User: The target is a histidyl-tRNA synthetase from Bacilli, possibly just one domain: MLALEEEGIELDIEENLDLFIVTMGDQADRYAVKLLNHLRHNGIKADKDYLQRKIKGQMKQADRLGAKFTIVIGDQELENNKIDVKNMTTGESETIELDALVEYFKK
The starting antibody Fv is: VH: EVQLQQSGPELVKPGASVKMSCKASGYTFNREQMHWVKQKPGQGLEWIGYIIPEIGEIKYNEKFKGKATLTSDKSSSTAYMELSSLTSEDSAVYYCARGHTLDYWGQGTLVTVSA VL: DIVMTQSPATLSVTPGDRVSLSCRASQSIIFWLHWYRQKSHESPRLLIKYAEALESGIPSRFSGSGSGSDFTLSINSVEPEDVGVYYCQNDFTASLTFGSGTKLEIK

In silico complex, binder last:
């Protein structure tokens, strides 16, 4: 049998991220490393750019990786402890506190 | 290659309804937003709403609630918009466009409301 | 609703000029801003997404800048084919809004 499928075996490999973290500025970039590790420890498929690219390069990565959600962290978000979580499927944005991100994705 | 092919022009009378189509090809229709945009002659762009076929999610601009109805047919990869209770203010070109970045647009459907 | 204000309403230029088109949002939309050009009797065409990211197939003379509430589309050396109406569009929430457009004309 030359079928691409074997009985009971799925060939679909999921590569989509739950969350891509976009950063604006050096402080946000350093913070995002810690945040990323925290999210991953809690089972959330998250990533960020490691090459300090501008927004254009970061969004290209988010698109390539199929990110379901995106957040943007800059100095204001750090100071206010608030971010907008954007659902890339529906376009809806929800303002939450930075420390509520794990809870947001576990619900 | 992504293509959005819209139905042809419509000449309709006031008070009637019209239903137009947008047939998609070259991508996974079900998972992407399909937006609708109005443009009156010589005027700017006005967002009507979107539909996401896979989950049935629909969002309307408040201005168009009760005027526009968005539906889709997954099997034919076709999005539809119906306009009801037509008036001369509904005379416009109506576009469908894909995704939250509106990266691909249909060619437009001209609706003319005339007594 | 987020109001998008474009200026100028009309811009008349000579081929080769460098031009800048302004788009201002009524609140911060971070970088969730896209630019389109509509040539006479054609559908709009995406030029720039996420404020700065040039869409594939768009000439490099086009660029975008800005974040927060103030955004600029620049054409480094205008060509006759650039005639049309340029729209900015808010994508910060699921309820999209367009600016009123800037008409670019050749003298």
């Amino acid at each position: 049998m030359l079928a691409l499928e074997e009985e009971g075996i799925e060939l679909d490999i999921e590569e989509n991220l739950d969350l891509f973290i976009v950063t604006m500025g050096d402080q946000a970039d350093r913070y995002a490393v810690k945040l990323l590790n925290h999210l991953r420890h809690n089972g959330i498929k998250a990533d960020k750019d490691y090459l300090q690219r501008k927004i254009k390069g970061q969004m290209k990565q988010a698109d390539r990786l199929g990110a379901k959600f995106t957040i943007v962290i800059g100095d204001q978000e750090l100071e206010n402890n608030k971010i907008d979580v954007k659902n890339m499927t529906t376009g809806e944005s929800e303002t939450i506190e930075l420390d509520a991100l794990v809870e947001y994705f576990k619900k | 290659e992504v293509q959005l092919q819209q139905s042809g022009p419509e000449l309709v009378k006031p008070g009637a309804s019209v239903k137009m189509s947008c047939k998609a090809s070259g991508y996974t229709f079900n998972r992407e937003q399909m937006h609708w945009v109005k443009q009156k002659p010589g005027q700017g762009l006005e967002w009507i709403g979107y539909i996401i076929p896979e989950i049935g999610e629909i969002k309307y601009n408040e201005k168009f609630k009760g005027k526009a109805t968005l539906t889709s047919d997954k099997s034919s990869s076709t999005a539809y918009m119906e306009l009801s209770s037509l008036t001369s203010e509904d005379s416009a070109v109506y576009y469908c466009a894909r995704g939250h970045t509106l990266d691909y647009w249909g060619q437009g459907t001209l609706v003319t409301v005339s007594a | 609703d987020i109001v998008m204000t474009q200026s100028p309403a009309t811009l008349s230029v000579t081929p080769g000029d460098r031009v800048s088109l302004s788009c201002r949002a009524s609140q911060s939309i971070i970088f969730w801003l896209h630019w389109y050009r509509q040539k006479s009797h054609e559908s709009p065409r995406l030029l720039i997404k996420y404020a700065e990211a040039l869409e594939s197939g768009i000439p490099s003379r086009f660029s975008g800048s800005g974040s927060g509430s103030d955004f600029t589309l620049s054409i480094n050396s205008v060509e006759p084919e650039d005639v049309g109406v340029y729209y900015c569009q808010n994508d910060f929430t699921a309820s999209l809004t367009f600016g009123s457009g800037t008409k670019l004309e050749i003298k």
How does it sit?

Expert: All structures and binding effects here are computational predictions, with no experimental measurements behind them. Numbering runs sequentially along each chain; binder residues are marked VH or VL, and unmarked ones are the target's.

VL covers a helix bearing Ile55, Met59 and Asp63, along with neighboring strands. VL Trp32 lies against Met59, Thr70, Lys86 and Met88, while VL Lys49 forms a salt bridge with Asp63. VH meets the loop at Thr89 and Thr90, and VH Lys59 pairs with Glu92. Each trial is compared with the parent, the best design so far.

User: What does VH Tyr50Lys/VL Glu52Met do?

Expert: VH Tyr50 hydrogen-bonds to the Thr90 backbone, and VL Glu52 grazes Lys56. The pair is expected to help and becomes the parent. The lysine keeps that bond, the methionine finds no steady partner, and VH His100 gains contact with Met88, though VH Gln33 loses its Thr90 bond. Neither swap can be credited alone.

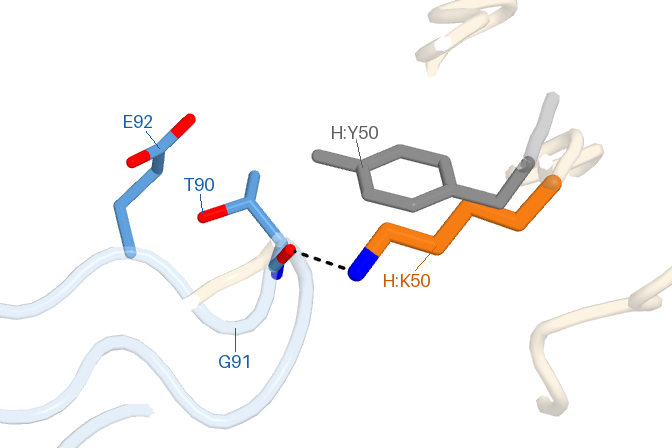
VH Tyr50Lys near Thr90, Gly91 and Glu92, with the old side chain gray, the new orange and target residues blue. Here and below, any dashes link polar atoms that lie close in one sampled model; the text goes by what most predictions agree on, which may be fewer bonds.

User: And VL Phe92Asn?

Expert: VL Phe92 rests against Asp84, and its backbone bonds to Lys86 and Ser93. This swap is predicted to be severely damaging. No reliable binding pose emerges, perhaps because the ring helps position those backbone bonds.

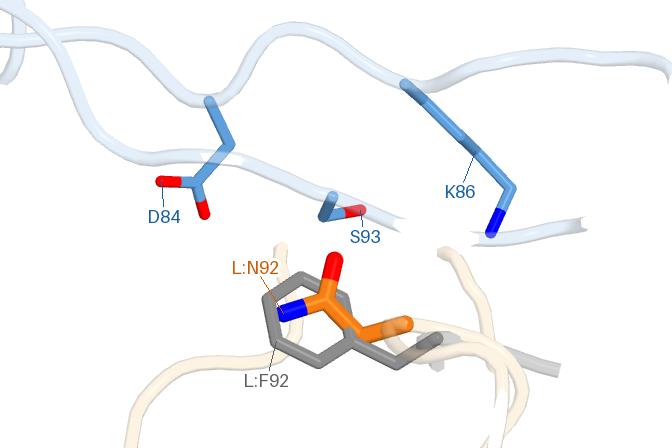
VL Phe92Asn beside Asp84, Lys86 and Ser93.

User: What about VH Glu57His/VL Trp32Tyr?

Expert: VH Glu57 only brushes Thr90, whereas VL Trp32 contacts Met59, Thr70, Lys86 and Met88. Together the swaps are predicted to destabilize the complex greatly, leaving its arrangement uncertain. Tyrosine may be too small to replace tryptophan here, but the effects are not separated.

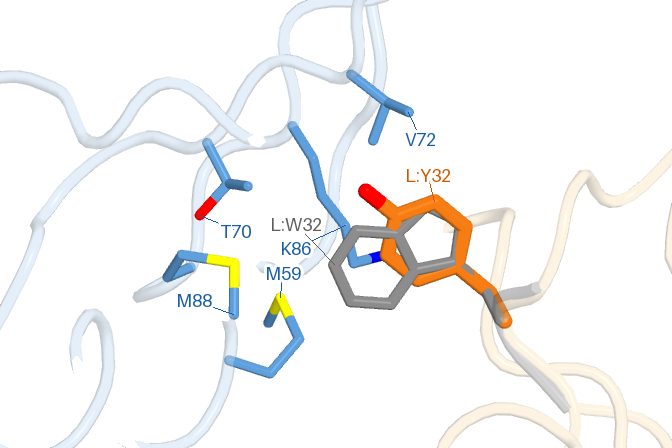
VL Trp32Tyr, drawn on the parent's pose, with Met59, Thr70, Val72, Lys86 and Met88.

User: How does VH His100Lys fare?

Expert: VH His100 leans on Met88. The swap is predicted to be advantageous and is kept. Lysine holds that contact, while new ones appear between VH Ile55 and Thr89, VL Phe31 and Met24, and VL Met52 and Ile55. Its flexible chain may let the whole Fv settle closer.

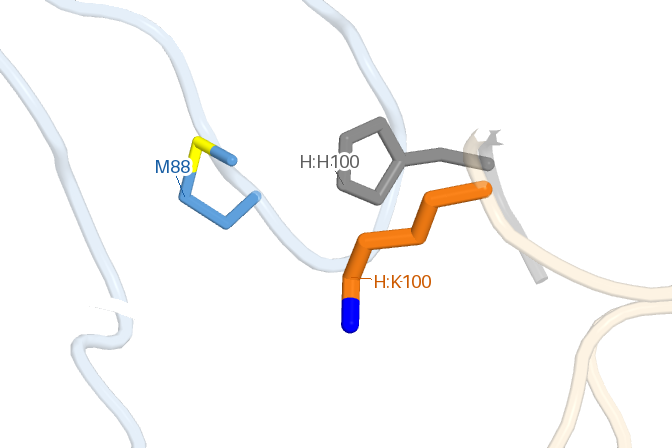
VH His100Lys next to Met88.

User: What happens with VL Thr93Asn?

Expert: VL Thr93 lightly touches Lys86, Gly91 and Ser93. Asparagine is predicted to stabilize the complex, so it joins the parent. It touches the same residues just as lightly, and the contacts do not explain the gain.

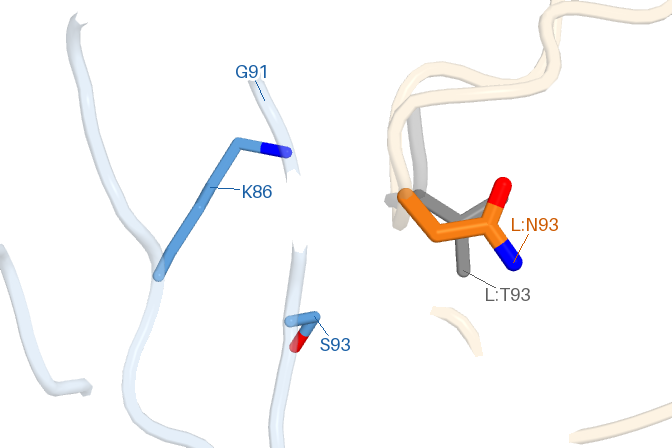
VL Thr93Asn near Lys86, Gly91 and Ser93.

User: And VH Lys50Tyr/VL Ala53Val?

Expert: VH Lys50 bonds to the Thr90 backbone, and VL Ala53 sits against Lys56. The combination is expected to hurt badly. Both contacts survive, and tyrosine adds packing on Thr90, so the cause is unclear. Losing a positive charge near Glu92 is one possibility.

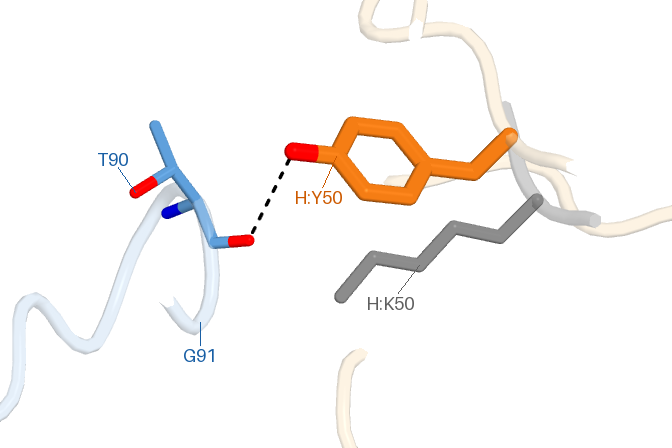
VH Lys50Tyr beside Thr90 and Gly91.

User: What does VL Phe31Tyr do?

Expert: VL Phe31 nestles among Val22, Met24, Ile55, Met59 and Val72. The prediction is that this swap strongly destabilizes the complex. Tyrosine loses Val22 and Met59, probably because its hydroxyl suits such a nonpolar patch poorly and displaces the ring.

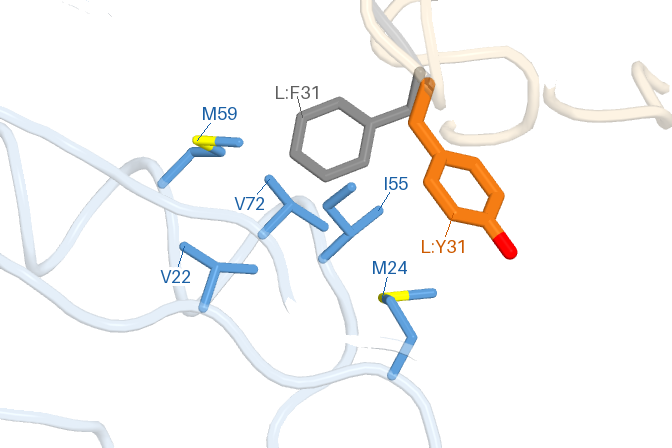
VL Phe31Tyr among Val22, Met24, Ile55, Met59 and Val72.

User: How about VH Ile52Phe/VL Ile30Tyr/VL Met52Gln?

Expert: VH Ile52 contacts Thr89 and Thr90, VL Ile30 contacts Val72 and Asp84, and VL Met52 contacts Ile55. This set is predicted to be very damaging. The tyrosine gains hydrogen bonds to Glu77 and Asp84, but the phenylalanine loses Thr90 and the glutamine has no steady contact. VH Gln33 and VH Lys50 also lose their bonds to the loop's backbone, suggesting that the added bulk shifts the Fv.

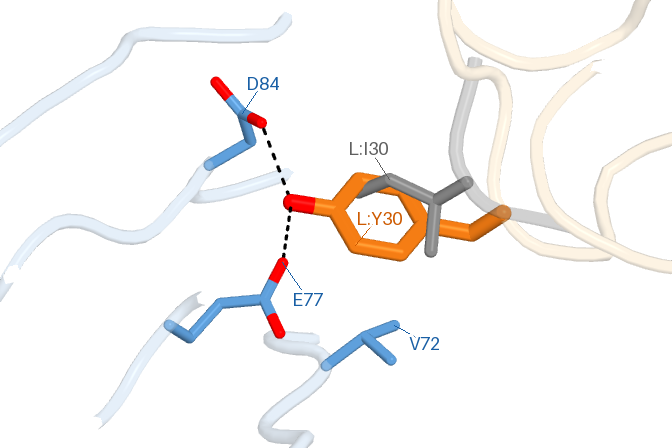
VL Ile30Tyr with Val72, Glu77 and Asp84.

User: And VH Ile55Leu/VL Phe31Val/VL Ala53Val?

Expert: VH Ile55 rests on Thr89, VL Phe31 on the nonpolar patch and VL Ala53 on Lys56. This set is expected to help, and all three swaps carry forward. The leucine only skims Thr89 and Thr90, VL Val31 retains Ile55 and Met59, and VL Val53 reaches Met59 and Lys60. VL Lys49 regains its Asp63 salt bridge, VL Tyr50 packs against Asp63, and VL Met52 adds Lys56. A smaller side chain at VL 31 may let the neighboring loop approach the helix, though no swap is isolated.

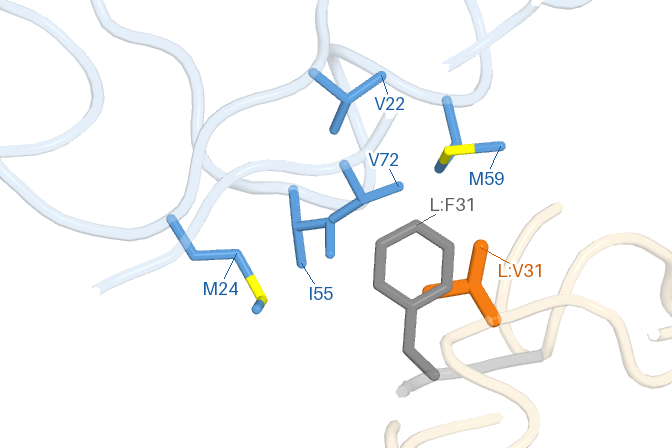
VL Phe31Val with Val22, Met24, Ile55, Met59 and Val72.

User: What comes of VH Gln33Lys/VL Tyr50Pro/VL Phe92Ser?

Expert: VH Gln33 bonds to the Thr89 backbone, VL Tyr50 packs against Met59 and hydrogen-bonds to Asp63, and VL Phe92 lies on Asp84 and Ser93. The trio is expected to hurt greatly. Lysine and proline make only glancing contacts, serine keeps just the backbone bond to Ser93, and the salt bridges to Asp63 and Glu92 disappear. Removing two rings plausibly loosens the whole interface.

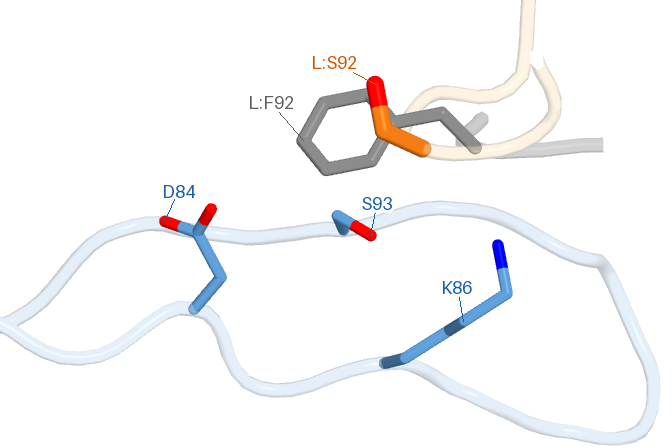
VL Phe92Ser beside Asp84, Lys86 and Ser93.

User: And VH Glu57Ala/VL Tyr50Gly?

Expert: VH Glu57 grazes Thr90, while VL Tyr50 engages Met59 and Asp63. Heavy damage is predicted, with no dependable pose. Glycine leaves no side chain against the helix, making it the likelier cause.

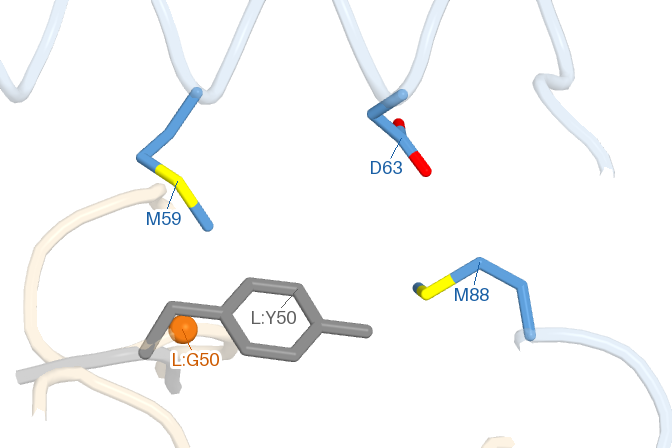
VL Tyr50Gly near Met59, Asp63 and Met88.

User: What about VH Arg31Lys?

Expert: VH Arg31 just reaches Glu14. Lysine is predicted to be tolerated, with no clear gain, so the parent stays. It makes no lasting contact, suggesting that the original one matters little.

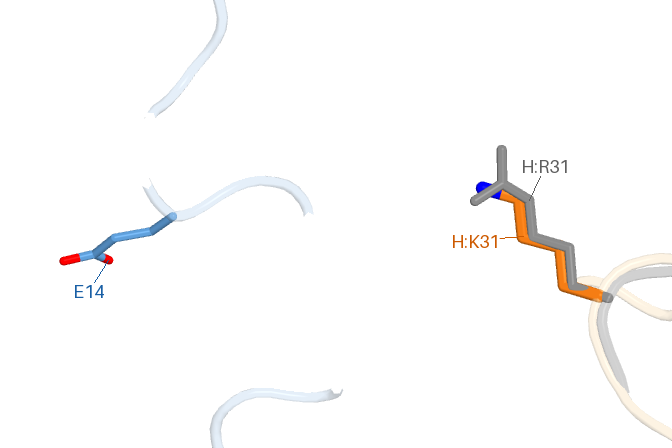
VH Arg31Lys near Glu14.

User: How does VH Glu57Ser/VL Met52Tyr fare?

Expert: VH Glu57 brushes Thr90, and VL Met52 lies on Ile55 and Lys56. The pair is expected to make little difference and is not kept. Serine has no steady contact, while tyrosine adds Met59. There seems to be room for a ring, but no evident reward.

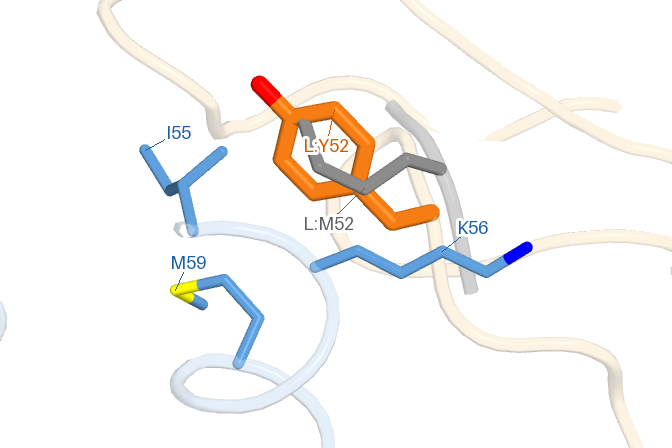
VL Met52Tyr against Ile55, Lys56 and Met59.

User: And VH Glu57Leu?

Expert: VH Glu57 has only that faint contact with Thr90. Predicted binding is about the same, and the parent stands. Leucine touches Thr90 just as faintly. The position appears permissive, which points toward the VL swaps in the damaging pairs that changed it.

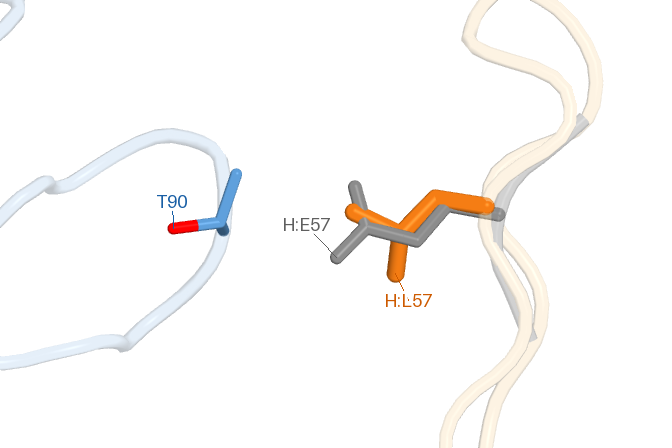
VH Glu57Leu near Thr90.

User: What does VL Tyr50Phe do?

Expert: VL Tyr50 packs against Met59 and Asp63, offering Asp63 its hydroxyl. The swap is predicted to be tolerated, without displacing the parent. Phenylalanine gives up the hydrogen bond but keeps the packing and adds Met88, so the ring seems to matter more than the hydroxyl.

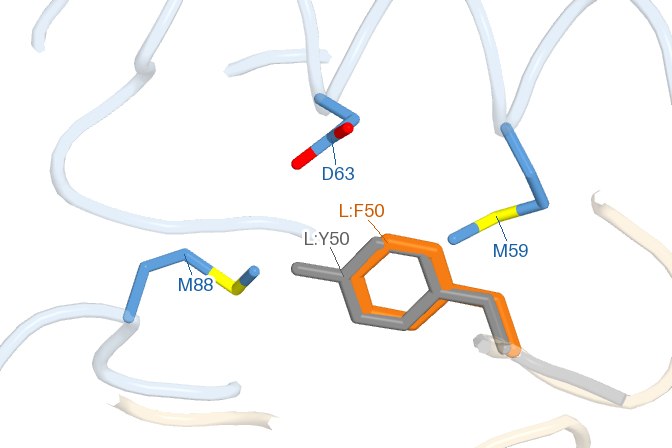
VL Tyr50Phe with Met59, Asp63 and Met88.

User: How about VL Trp32Gln?

Expert: VL Trp32 spans Met59, Thr70, Lys86 and Met88. Glutamine is predicted to destabilize the complex severely, and no convincing pose remains. A smaller, polar side chain probably cannot replace the broad ring between the two methionines.

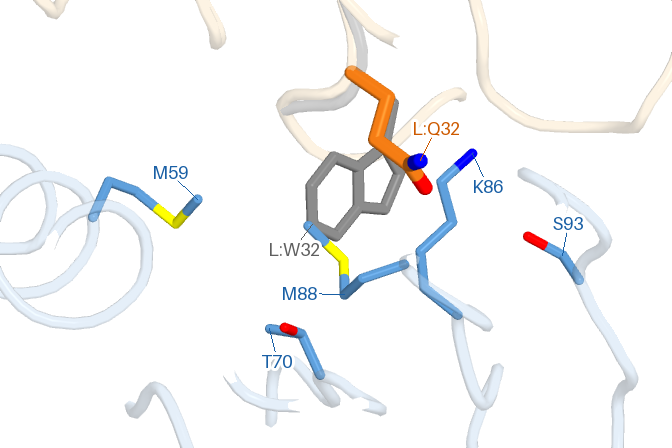
VL Trp32Gln, drawn on the parent's pose, with Met59, Thr70, Lys86, Met88 and Ser93.

User: And VL Tyr50Arg?

Expert: VL Tyr50 sits on Met59 and bonds to Asp63. Arginine is expected to hurt considerably. It forms a salt bridge with Asp63 and still touches Met59, and VH Lys100 gains a bond to the Met88 backbone. However, VL Trp32 and VL Val53 both lose Met59. Charge pairing apparently cannot make up for the packing that a ring supports.

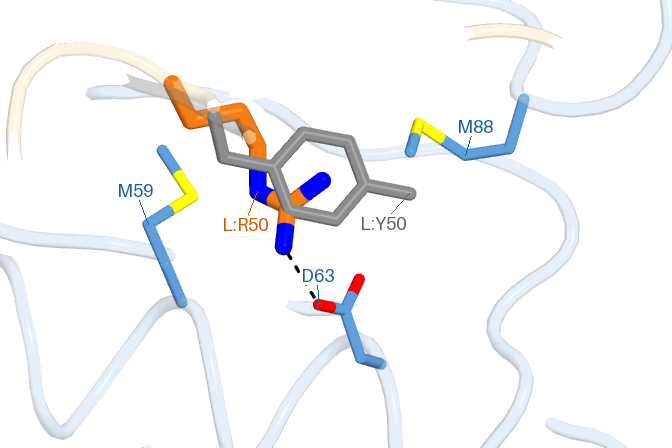
VL Tyr50Arg with Met59, Asp63 and Met88.

User: What happens with VL Val31Ala/VL Val53Thr/VL Ala94Asn?

Expert: VL Val31 touches Ile55 and Met59, and VL Val53 touches Met59 and Lys60. VL Ala94 rests on Glu92 and shares a backbone hydrogen bond with Gly91. These swaps are predicted to be highly damaging, and the pose becomes uncertain. Less nonpolar cover on Met59 or crowding near Gly91 could each contribute.

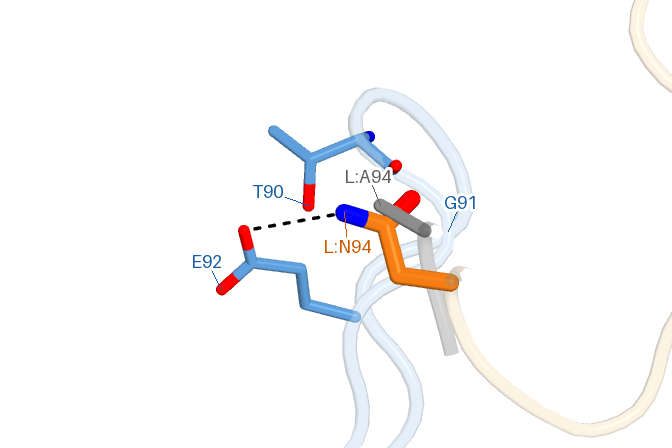
VL Ala94Asn beside Thr90, Gly91 and Glu92.

User: Which design comes out best?

Expert: The current parent, which carries VH Tyr50Lys/Ile55Leu/His100Lys and VL Phe31Val/Glu52Met/Ala53Val/Thr93Asn. It is predicted to bind far better than the start, with a confidently modelled interface.
Its sequence is: VH: EVQLQQSGPELVKPGASVKMSCKASGYTFNREQMHWVKQKPGQGLEWIGKIIPELGEIKYNEKFKGKATLTSDKSSSTAYMELSSLTSEDSAVYYCARGKTLDYWGQGTLVTVSA VL: DIVMTQSPATLSVTPGDRVSLSCRASQSIIVWLHWYRQKSHESPRLLIKYAMVLESGIPSRFSGSGSGSDFTLSINSVEPEDVGVYYCQNDFNASLTFGSGTKLEIK

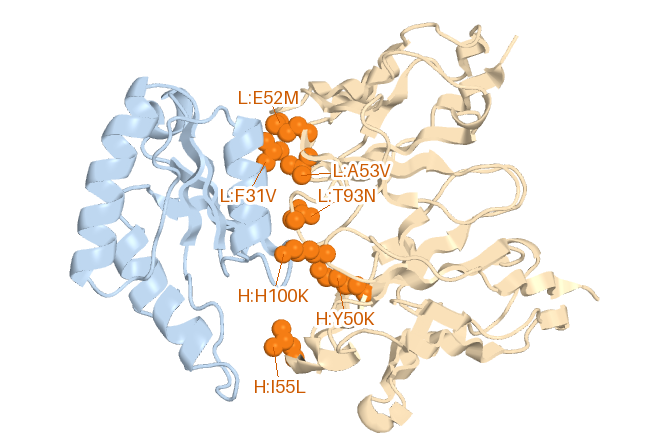
The whole final complex, with the target pale blue, the binder pale orange and side chains that differ from the start as orange spheres.

User: So what does this target want from a binder?

Expert: The predictions favor nonpolar cover around Met59: tryptophan at VL 32, tyrosine or phenylalanine at VL 50, and valines at VL 31 and VL 53, though those valines help only as part of a set. They also favor phenylalanine at VL 92, where the loop's backbone bonds to Lys86 and Ser93, and asparagine at VL 93.

Around that core, the best model has VH Gln33 and VH Lys50 bonding to the backbone of Thr89 and Thr90, with VL Lys49 and VH Lys59 pairing with Asp63 and Glu92. Lysine is preferred over histidine at VH 100, while VH 31, VH 57 and VL 52 allow some variation.

The predictions argue against replacing the key rings with small or charged side chains, putting a hydroxyl into the nonpolar patch, or trading close packing for an extra hydrogen bond or salt bridge.